Target, human BTB/POZ domain-containing protein 19 (BTBD19): MEPLGLVVHGKAEPFSAALRSLVNNPRYSDVCFVVGQERQEVFAHRCLLACRCNFFQRLLGTEPGPGVPSPVVLSTVPTEAFLAVLEFLYTNSVKLYRHSVLEVLTAAVEYGLEELRELCLQFVVKVLDVDLVCEALQVAVTFGLGQLQERCVAFIEAHSQEALRTRGFLELSAAALLPLLRSDKLCVDEAELVRAARSWARVGAAVLERPVAEVAAPVVKELRLALLAPAELSALEEQNRQEPLIPVEQIVEAWKCHALRRGDEARGAPCRRRRGTLPREHHRFLDLSFK

Starting design, an 81-residue minibinder: SKIVFIRIWAWRHSPERIIRYAWEEAREYAEEGYEVWIFIRGGSEEELRRIFEALKELLEKAGLKVRIEIKDGTIWIEARE

Predicted complex (target, then binder):
């Protein structure tokens, strides 16, 4: 016969408040982090970190060294995001803000904090806007966060022209840009999309120290050049001579589409108009091919 | 013991800059007694493979005790003296 026992609970708020008082508190601390570009010192308690987080258990799993706690340098996480992680580890709760949530999400993924990751994802979706969405998409692609990726792509599809003009768009990786360029729902004229892709490739060329054409190579096949008017395609050829972006073979296939009036037989890039765009006169040849 | 944790976004830097930066940081911190953990994330598979092979060779030639692998679009490096 098993003895009867009763689990009883103290008040949660005073318990949480006591633990919160230890966040970045040198009192009783046995590890010091040096965080971010400014090398901010952040004091912490190994027992709380190791019991709440396998990443820190592994990182701090050896016994403490003698004397002064050895520093742990976290060179790229911002102090605000790291403090949010600590607050969550200490108290099982944290206040999230739009300006820092992507960095908190990044840290949560890197430290294997699945619950914090999910809480951050829910918050990102709530605060998503034109100025945040491309950075959020990049985080989603970088870490394989499929639901966030789908929400970001859908948001950009609904706000295409605005999103393409953001700094966040210009800073996307090729891998993050591909889902956008593949979308039939992107509400932007193809000529404008080609210009956006060139601007993107120029920024990437400067950052990666590579020619524009090399930066663009992973993504240019997704541009639907047959949708360009002949004058636009001619202008693209001239721009391509001065600053190569698109392989000449792809431009030739677009001209063949126009000359043969047979989009489906041109073989190559899709000829489908993006669903949110207005039809243009030269699209009539393509529509007849596809119905 | 001392630990340093460095994250590098591969799409924001040329492979040559990533290789030099990661090698210099790993060597300098390891010489100061740190256990060095470097994560290089993103970028193309081809670029990551090139970075991986170059860093493995450089770090082993430097006489460091190195574990290096590629997993899920990330190069993971653990290095120490």
């Amino acid at each position: 016969m098993e003895p009867l026992g009763l689990v009883v609970h103290g008040k949660a708020e005073p318990f949480s408040a006591a633990l919160r008082s230890l966040v970045n508190n040198p009192r009783y601390s046995d590890v010091c982090f040096v965080v971010g570009q400014e090398r901010q010192e952040v004091f912490a308690h190994r027992c709380l970190l190791a019991c709440r987080c396998n990443f820190f258990q592994r990182l701090l799993g050896t016994e403490p060294g003698p004397g002064v706690p050895s520093p742990v340098v976290l060179s790229t996480v911002p102090t605000e995001a790291f403090l949010a992680v600590l607050e969550f580890l200490y108290t099982n709760s944290v206040k999230l803000y739009r300006h820092s949530v992507l960095e908190v999400l990044t840290a949560a993924v890197e430290y294997g904090l699945e619950e914090l990751r999910e809480l951050c994802l829910q918050f990102v979706v709530k605060v998503l806007d034109v100025d945040l969405v491309c950075e959020a998409l990049q985080v989603a692609v970088t870490f394989g966060l499929g639901q966030l990726q789908e929400r970001c792509v859908a948001f950009i599809e609904a706000h295409s022209q605005e999103a393409l003009r953001t700094r966040g768009f210009l800073e996307l990786s090729a891998a993050a840009l591909l889902p956008l360029l593949r979308s039939d729902k992107l509400c932007v004229d193809e000529a404008e999309l080609v210009r956006a892709a060139r601007s993107w490739a120029r920024v990437g060329a400067a950052v990666l120290e590579r020619p524009v054409a090399e930066v663009a190579a992973p993504v240019v096949k997704e541009l639907r050049l047959a949708l360009l008017a002949p004058a636009e395609l001619s202008a693209l050829e001239e721009q391509n001579r001065q600053e190569p972006l698109i392989p000449v073979e792809q431009i030739v296939e677009a001209w063949k589409c126009h000359a043969l009036r047979r989009g489906d037989e041109a073989r190559g890039a899709p000829c489908r108009r993006r669903r949110g765009t207005l039809p243009r006169e030269h699209h009539r040849f393509l529509d007849l091919s596809f119905k | 013991s001392k630990i340093v944790f460095i994250r590098i976004w591969a799409w924001r830097h040329s492979p040559e800059r990533i290789i030099r930066y990661a090698w210099e940081e790993a060597r300098e911190y390891a010489e100061e007694g740190y256990e060095v953990w470097i994560f290089i994330r993103g970028g193309s598979e081809e670029e990551l493979r090139r970075i991986f092979e170059a860093l493995k060779e450089l770090l082993e030639k430097a006489g460091l005790k190195v574990r290096i692998e590629i997993k899920d679009g990330t190069i993971w490096i653990e290095a120490r003296e």

The binder's first strand paired backbone to backbone with the target around Val73, beside a hydrophobic patch formed by target Phe55, Leu59 and Leu74. Further along, binder Arg7 and Arg41 formed salt bridges with target Glu110, while binder Trp9 and Trp11 lay against the helix carrying target Thr142. Every structure, gain, loss and tie described here was computed rather than measured.

The first mutant swapped binder arginine 41 to phenylalanine and serine 44 to aspartate. Arg41, on the second strand, touched target Phe143 as well as Glu110; loop residue Ser44 had no lasting target contact. The pair ranked far lower than the start. Phe41 rested against both target residues but could not hydrogen-bond to the carboxylate, a likely cost, though Asp44 may have contributed.

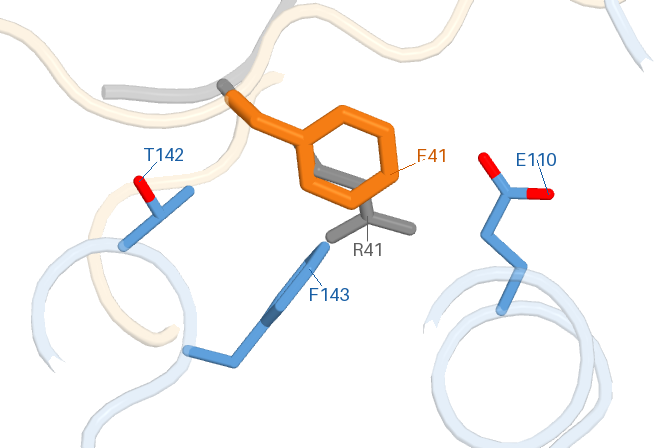
Arginine 41 to phenylalanine near target Glu110, Thr142 and Phe143, with the old side chain gray, the new one orange and target residues blue. These views use one predicted model apiece and draw its polar contacts as dashes; the text counts only contacts that most of the models share.

Alanine 10 to leucine changed a binder loop residue that only grazed target Leu208. It was expected to hurt badly. Leu10 made no firmer contact, and binder Arg41 lost its salt bridge to target Glu110, so the extra bulk may have acted indirectly.

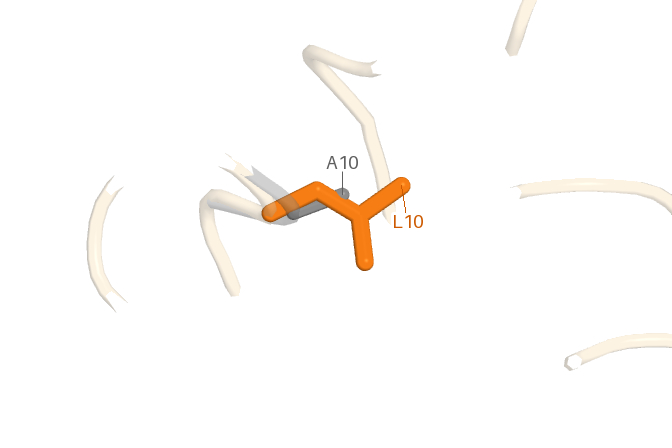
Alanine 10 to leucine, with no target residue near enough to draw.

On the binder's first strand, isoleucine 3 to phenylalanine replaced a side chain lying against target Leu59. This mutant ranked higher and became the running best. The ring kept Leu59 and reached target Val72, probably covering the hydrophobic surface more fully. Binder Trp11 also gained a hydrogen bond to the backbone of target Glu171.

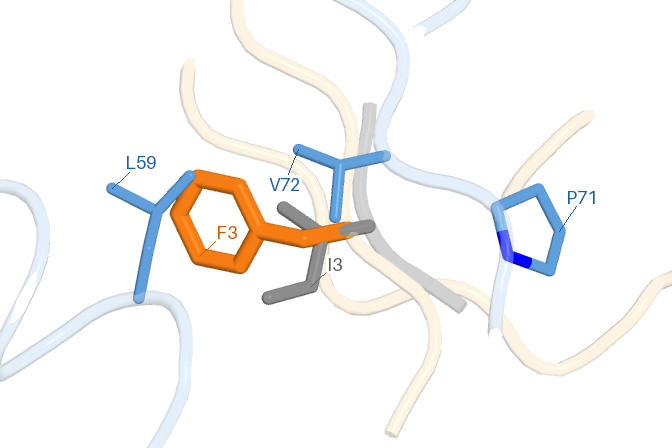
Isoleucine 3 to phenylalanine beside target Leu59, Pro71 and Val72.

Phenylalanine 5 to histidine came with tryptophan 11 to histidine. Binder Phe5 had touched target Phe55, Leu74 and Glu110, and Trp11 had touched target Gln138, Thr142, Glu171 and Ser173. Together the swaps ranked lower. His5 lost Glu110 and one hydrogen bond to target Ser75, while His11 lost Thr142 and Glu171. Smaller, more polar rings probably fitted less well at one or both positions.

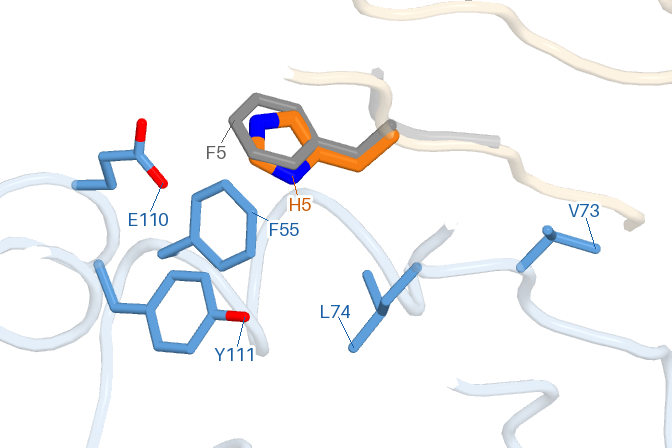
Phenylalanine 5 to histidine among target Phe55, Leu74 and Glu110.

Next came arginine 41 to tyrosine with serine 44 to threonine. Binder Arg41 was bridging to target Glu110 and touching Thr142 and Phe143, while Ser44 had no regular partner. The mutant ranked higher, and both swaps were kept. Tyr41 lay against all three target residues and hydrogen-bonded to Glu110, and binder Arg7 added a salt bridge to target Glu103. The hydroxyl plausibly supplied what phenylalanine had lacked, although the two mutants also differed at position 44.

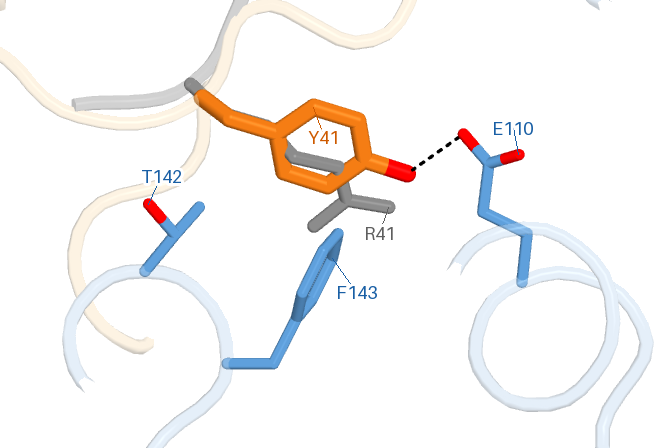
Arginine 41 to tyrosine beside target Glu110, Thr142 and Phe143.

Phenylalanine 39 to arginine, on the binder's second strand, was paired with phenylalanine 52 to leucine, in its second helix. Neither ring had consistently touched the target. The result ranked slightly higher and became the running best. Binder Arg39 hydrogen-bonded to the backbone of target Glu110, a possible source of the gain, but Leu52 could have acted within the binder.

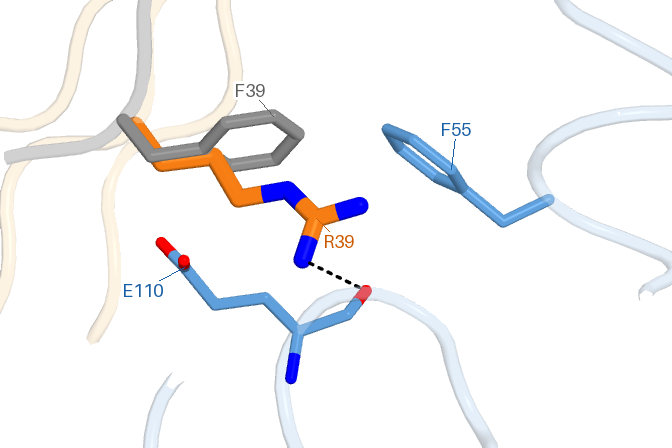
Phenylalanine 39 to arginine near target Phe55 and Glu110.

Another mutant combined lysine 2 to threonine, phenylalanine 3 to isoleucine and tyrosine 21 to tryptophan. Binder Lys2 had touched target Pro71, and Phe3 target Leu59; Tyr21, in the first helix, had no stable contact. The ranking hardly moved, and the running best stood. Thr2 met target Ser70 and Val72, while Ile3 kept Leu59 but lost a backbone hydrogen bond to Pro71, perhaps an even trade.

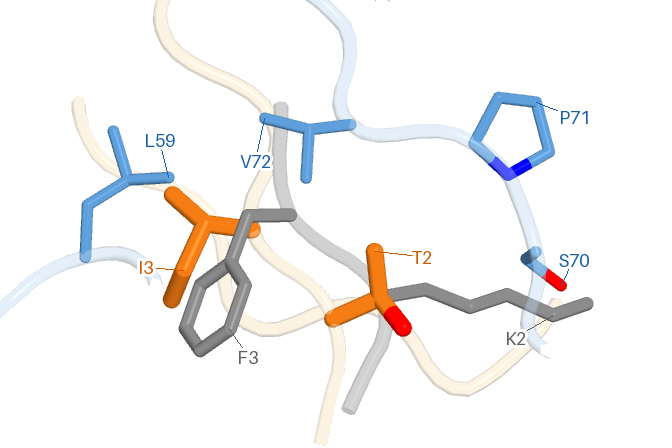
Phenylalanine 3 to isoleucine and lysine 2 to threonine near target Leu59, Ser70, Pro71 and Val72.

Arginine 7 to methionine was tried with phenylalanine 3 to isoleucine and leucine 52 to phenylalanine. Binder Arg7 had touched target Thr76 and bridged to Glu103 and Glu110, Phe3 lay on target Leu59, and Leu52 was off the interface. This combination ranked far lower. Met7 still reached Thr76 and Glu110 but, being neutral, formed neither salt bridge. That was the likeliest cause, despite a new bridge from binder Arg39 to target Glu110.

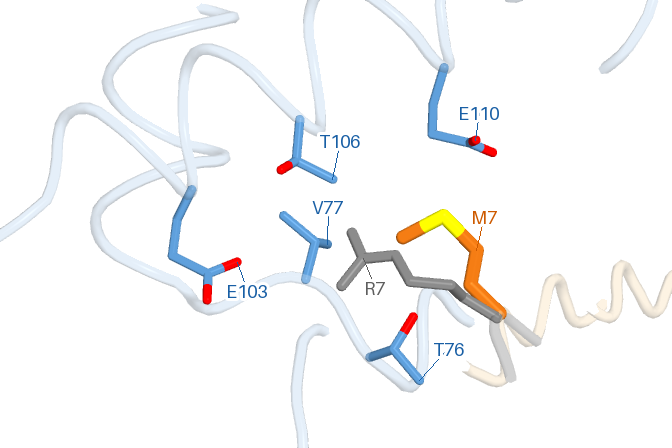
Arginine 7 to methionine near target Thr76, Glu103 and Glu110.

Arginine 17 to histidine altered a residue in the binder's first helix that formed a salt bridge with target Glu209. The swap was expected to be neutral and was not kept. His17 had no persistent contact, suggesting that this bridge added little.

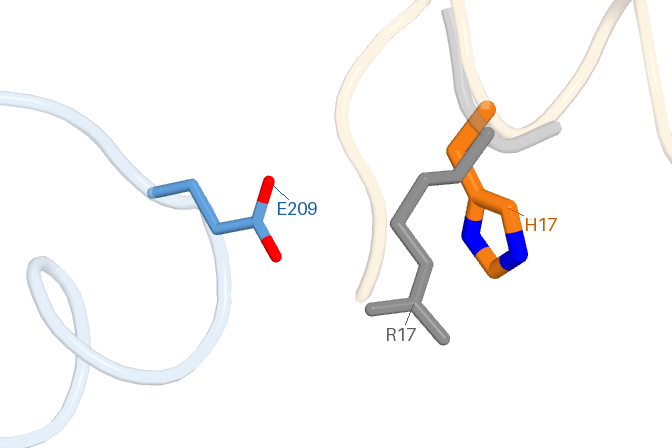
Arginine 17 to histidine near target Glu209.

On the binder's third strand, arginine 67 to glutamate reversed a positive charge close to target Arg58. The mutant ranked about level with the running best, which stayed. The like-charge pairing disappeared, but Glu67 found no partner and binder Trp37 lost target Leu59, possibly offsetting any relief.

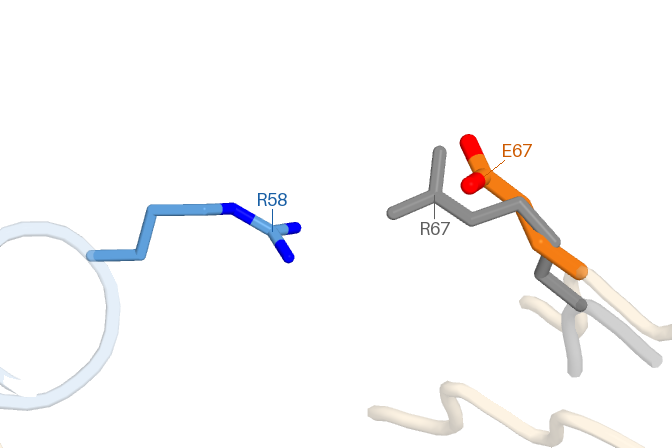
Arginine 67 to glutamate near target Arg58.

Lysine 2 to threonine and phenylalanine 3 to isoleucine then returned alone, replacing the binder side chains on target Pro71 and Leu59. They were expected to help slightly and were carried forward. Ile3 held Leu59, Thr2 again met target Ser70 and Val72, and binder Tyr34 hydrogen-bonded to the Pro71 backbone. With Thr2 covering Val72, the larger ring may have been dispensable. The earlier tie hinted that Trp21 carried a small cost.

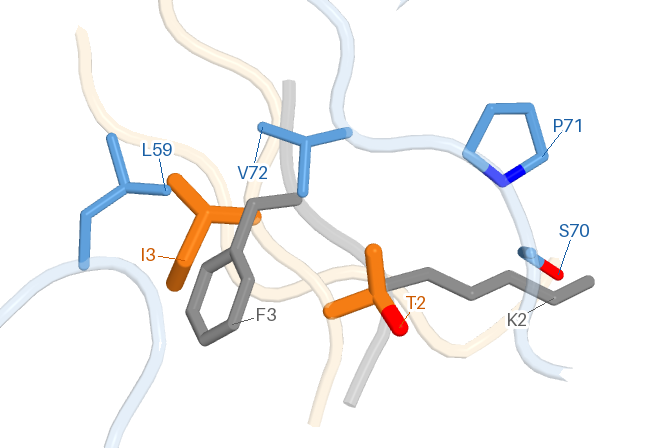
Phenylalanine 3 to isoleucine and lysine 2 to threonine beside target Leu59, Ser70, Pro71 and Val72.

Arginine 7 to leucine, tryptophan 11 to histidine and glutamate 78 to glutamine came together. These binder residues had engaged, respectively, target Glu103 and Glu110, the surface around target Thr142, and target Arg58. The mutant ranked far lower and adopted a different pose. Leu7 now occupied the target's Phe55 patch, His11 sat by target Glu110, and Gln78 had no partner. Losing the salt bridges may have let the strand slide until leucine found hydrophobic surroundings.

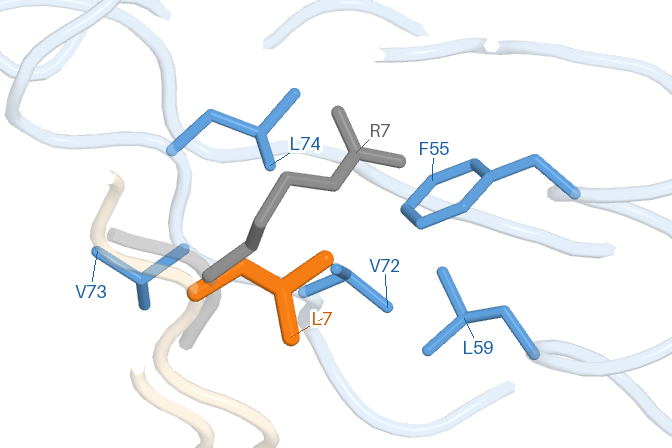
Arginine 7 to leucine near target Phe55, Leu59 and Leu74, with the old binder laid onto the new pose.

Threonine 2 to lysine accompanied arginine 39 to tryptophan and leucine 52 to phenylalanine. Binder Thr2 had touched target Ser70 and Val72, binder Arg39 the backbone of target Glu110, and Leu52 no target residue reliably. The set was expected to hurt. Lys2 shifted to target Pro71, and Trp39 lay against target Phe55 and Glu110 without the hydrogen bond. Binder Arg7 and Tyr34 also lost hydrogen bonds, which the added packing apparently did not repay.

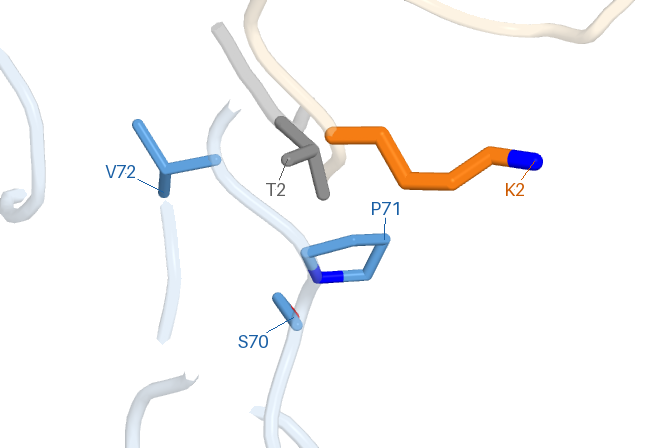
Threonine 2 to lysine near target Ser70, Pro71 and Val72.

Threonine 2 to lysine and leucine 52 to phenylalanine were also combined with serine 14 to aspartate, at a binder loop position that brushed target Val207, Leu208 and Glu209. This mutant ranked lower too. Asp14 gained a salt bridge with target Arg210, but Lys2 lost target Val72 and binder Tyr29 lost target Arg39 and Val73. The two swaps shared with the previous mutant were plausible causes, though neither was tested alone.

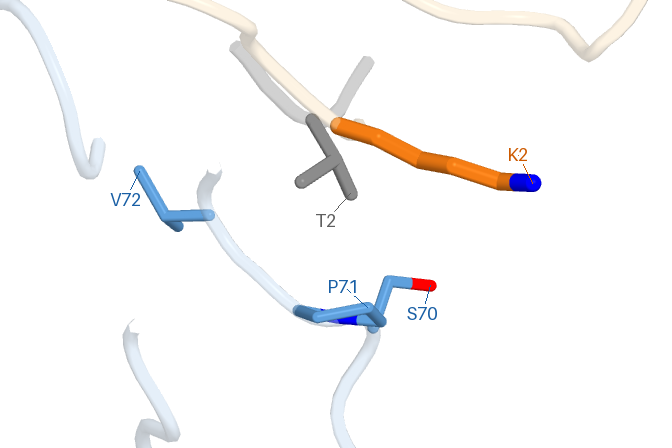
Threonine 2 to lysine beside target Ser70, Pro71 and Val72.

Valine 4 to tryptophan enlarged a binder strand residue resting on target Val73. It ranked about the same and was dropped. Trp4 still touched only Val73, while binder Tyr29 lost its target contacts, so the ring may simply have displaced a neighbour.

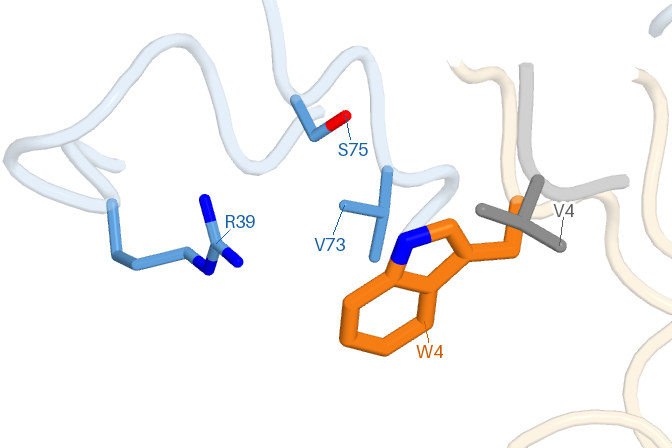
Valine 4 to tryptophan near target Arg39, Val73 and Ser75.

The overall best was the eleventh mutant, which ranked far higher than the start and had a confidently predicted interface. It carried Thr2, Arg39, Tyr41, Thr44 and Leu52, with position 3 back at isoleucine.

Final design: STIVFIRIWAWRHSPERIIRYAWEEAREYAEEGYEVWIRIYGGTEEELRRILEALKELLEKAGLKVRIEIKDGTIWIEARE

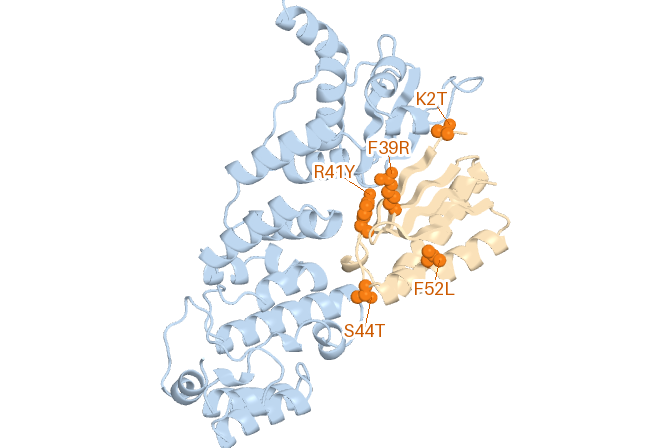
The final complex, with the target pale blue, the binder pale orange and side chains that differ from the start as orange spheres.

The predictions favored a binder strand paired with target Val73 and Ser75, with isoleucine or phenylalanine at binder position 3 and phenylalanine at 5 over the hydrophobic patch. Around target Glu103 and Glu110, they favored a positive charge at binder position 7 and a hydrogen-bond donor at 41, with tyrosine also offering a ring to target Thr142 and Phe143. Binder Trp9, never varied, and Trp11 covered the adjoining surface. Binder Thr2, Arg39 and Leu52 accompanied smaller gains, and most of these preferences were inferred from combined swaps.

The changes to avoid were neutral hydrophobic residues at binder position 7, leucine at 10, histidines at 5 and 11 together, and Phe41 with Asp44. Altering the charge at binder position 17 or 67, or adding bulk at 4, made little predicted difference.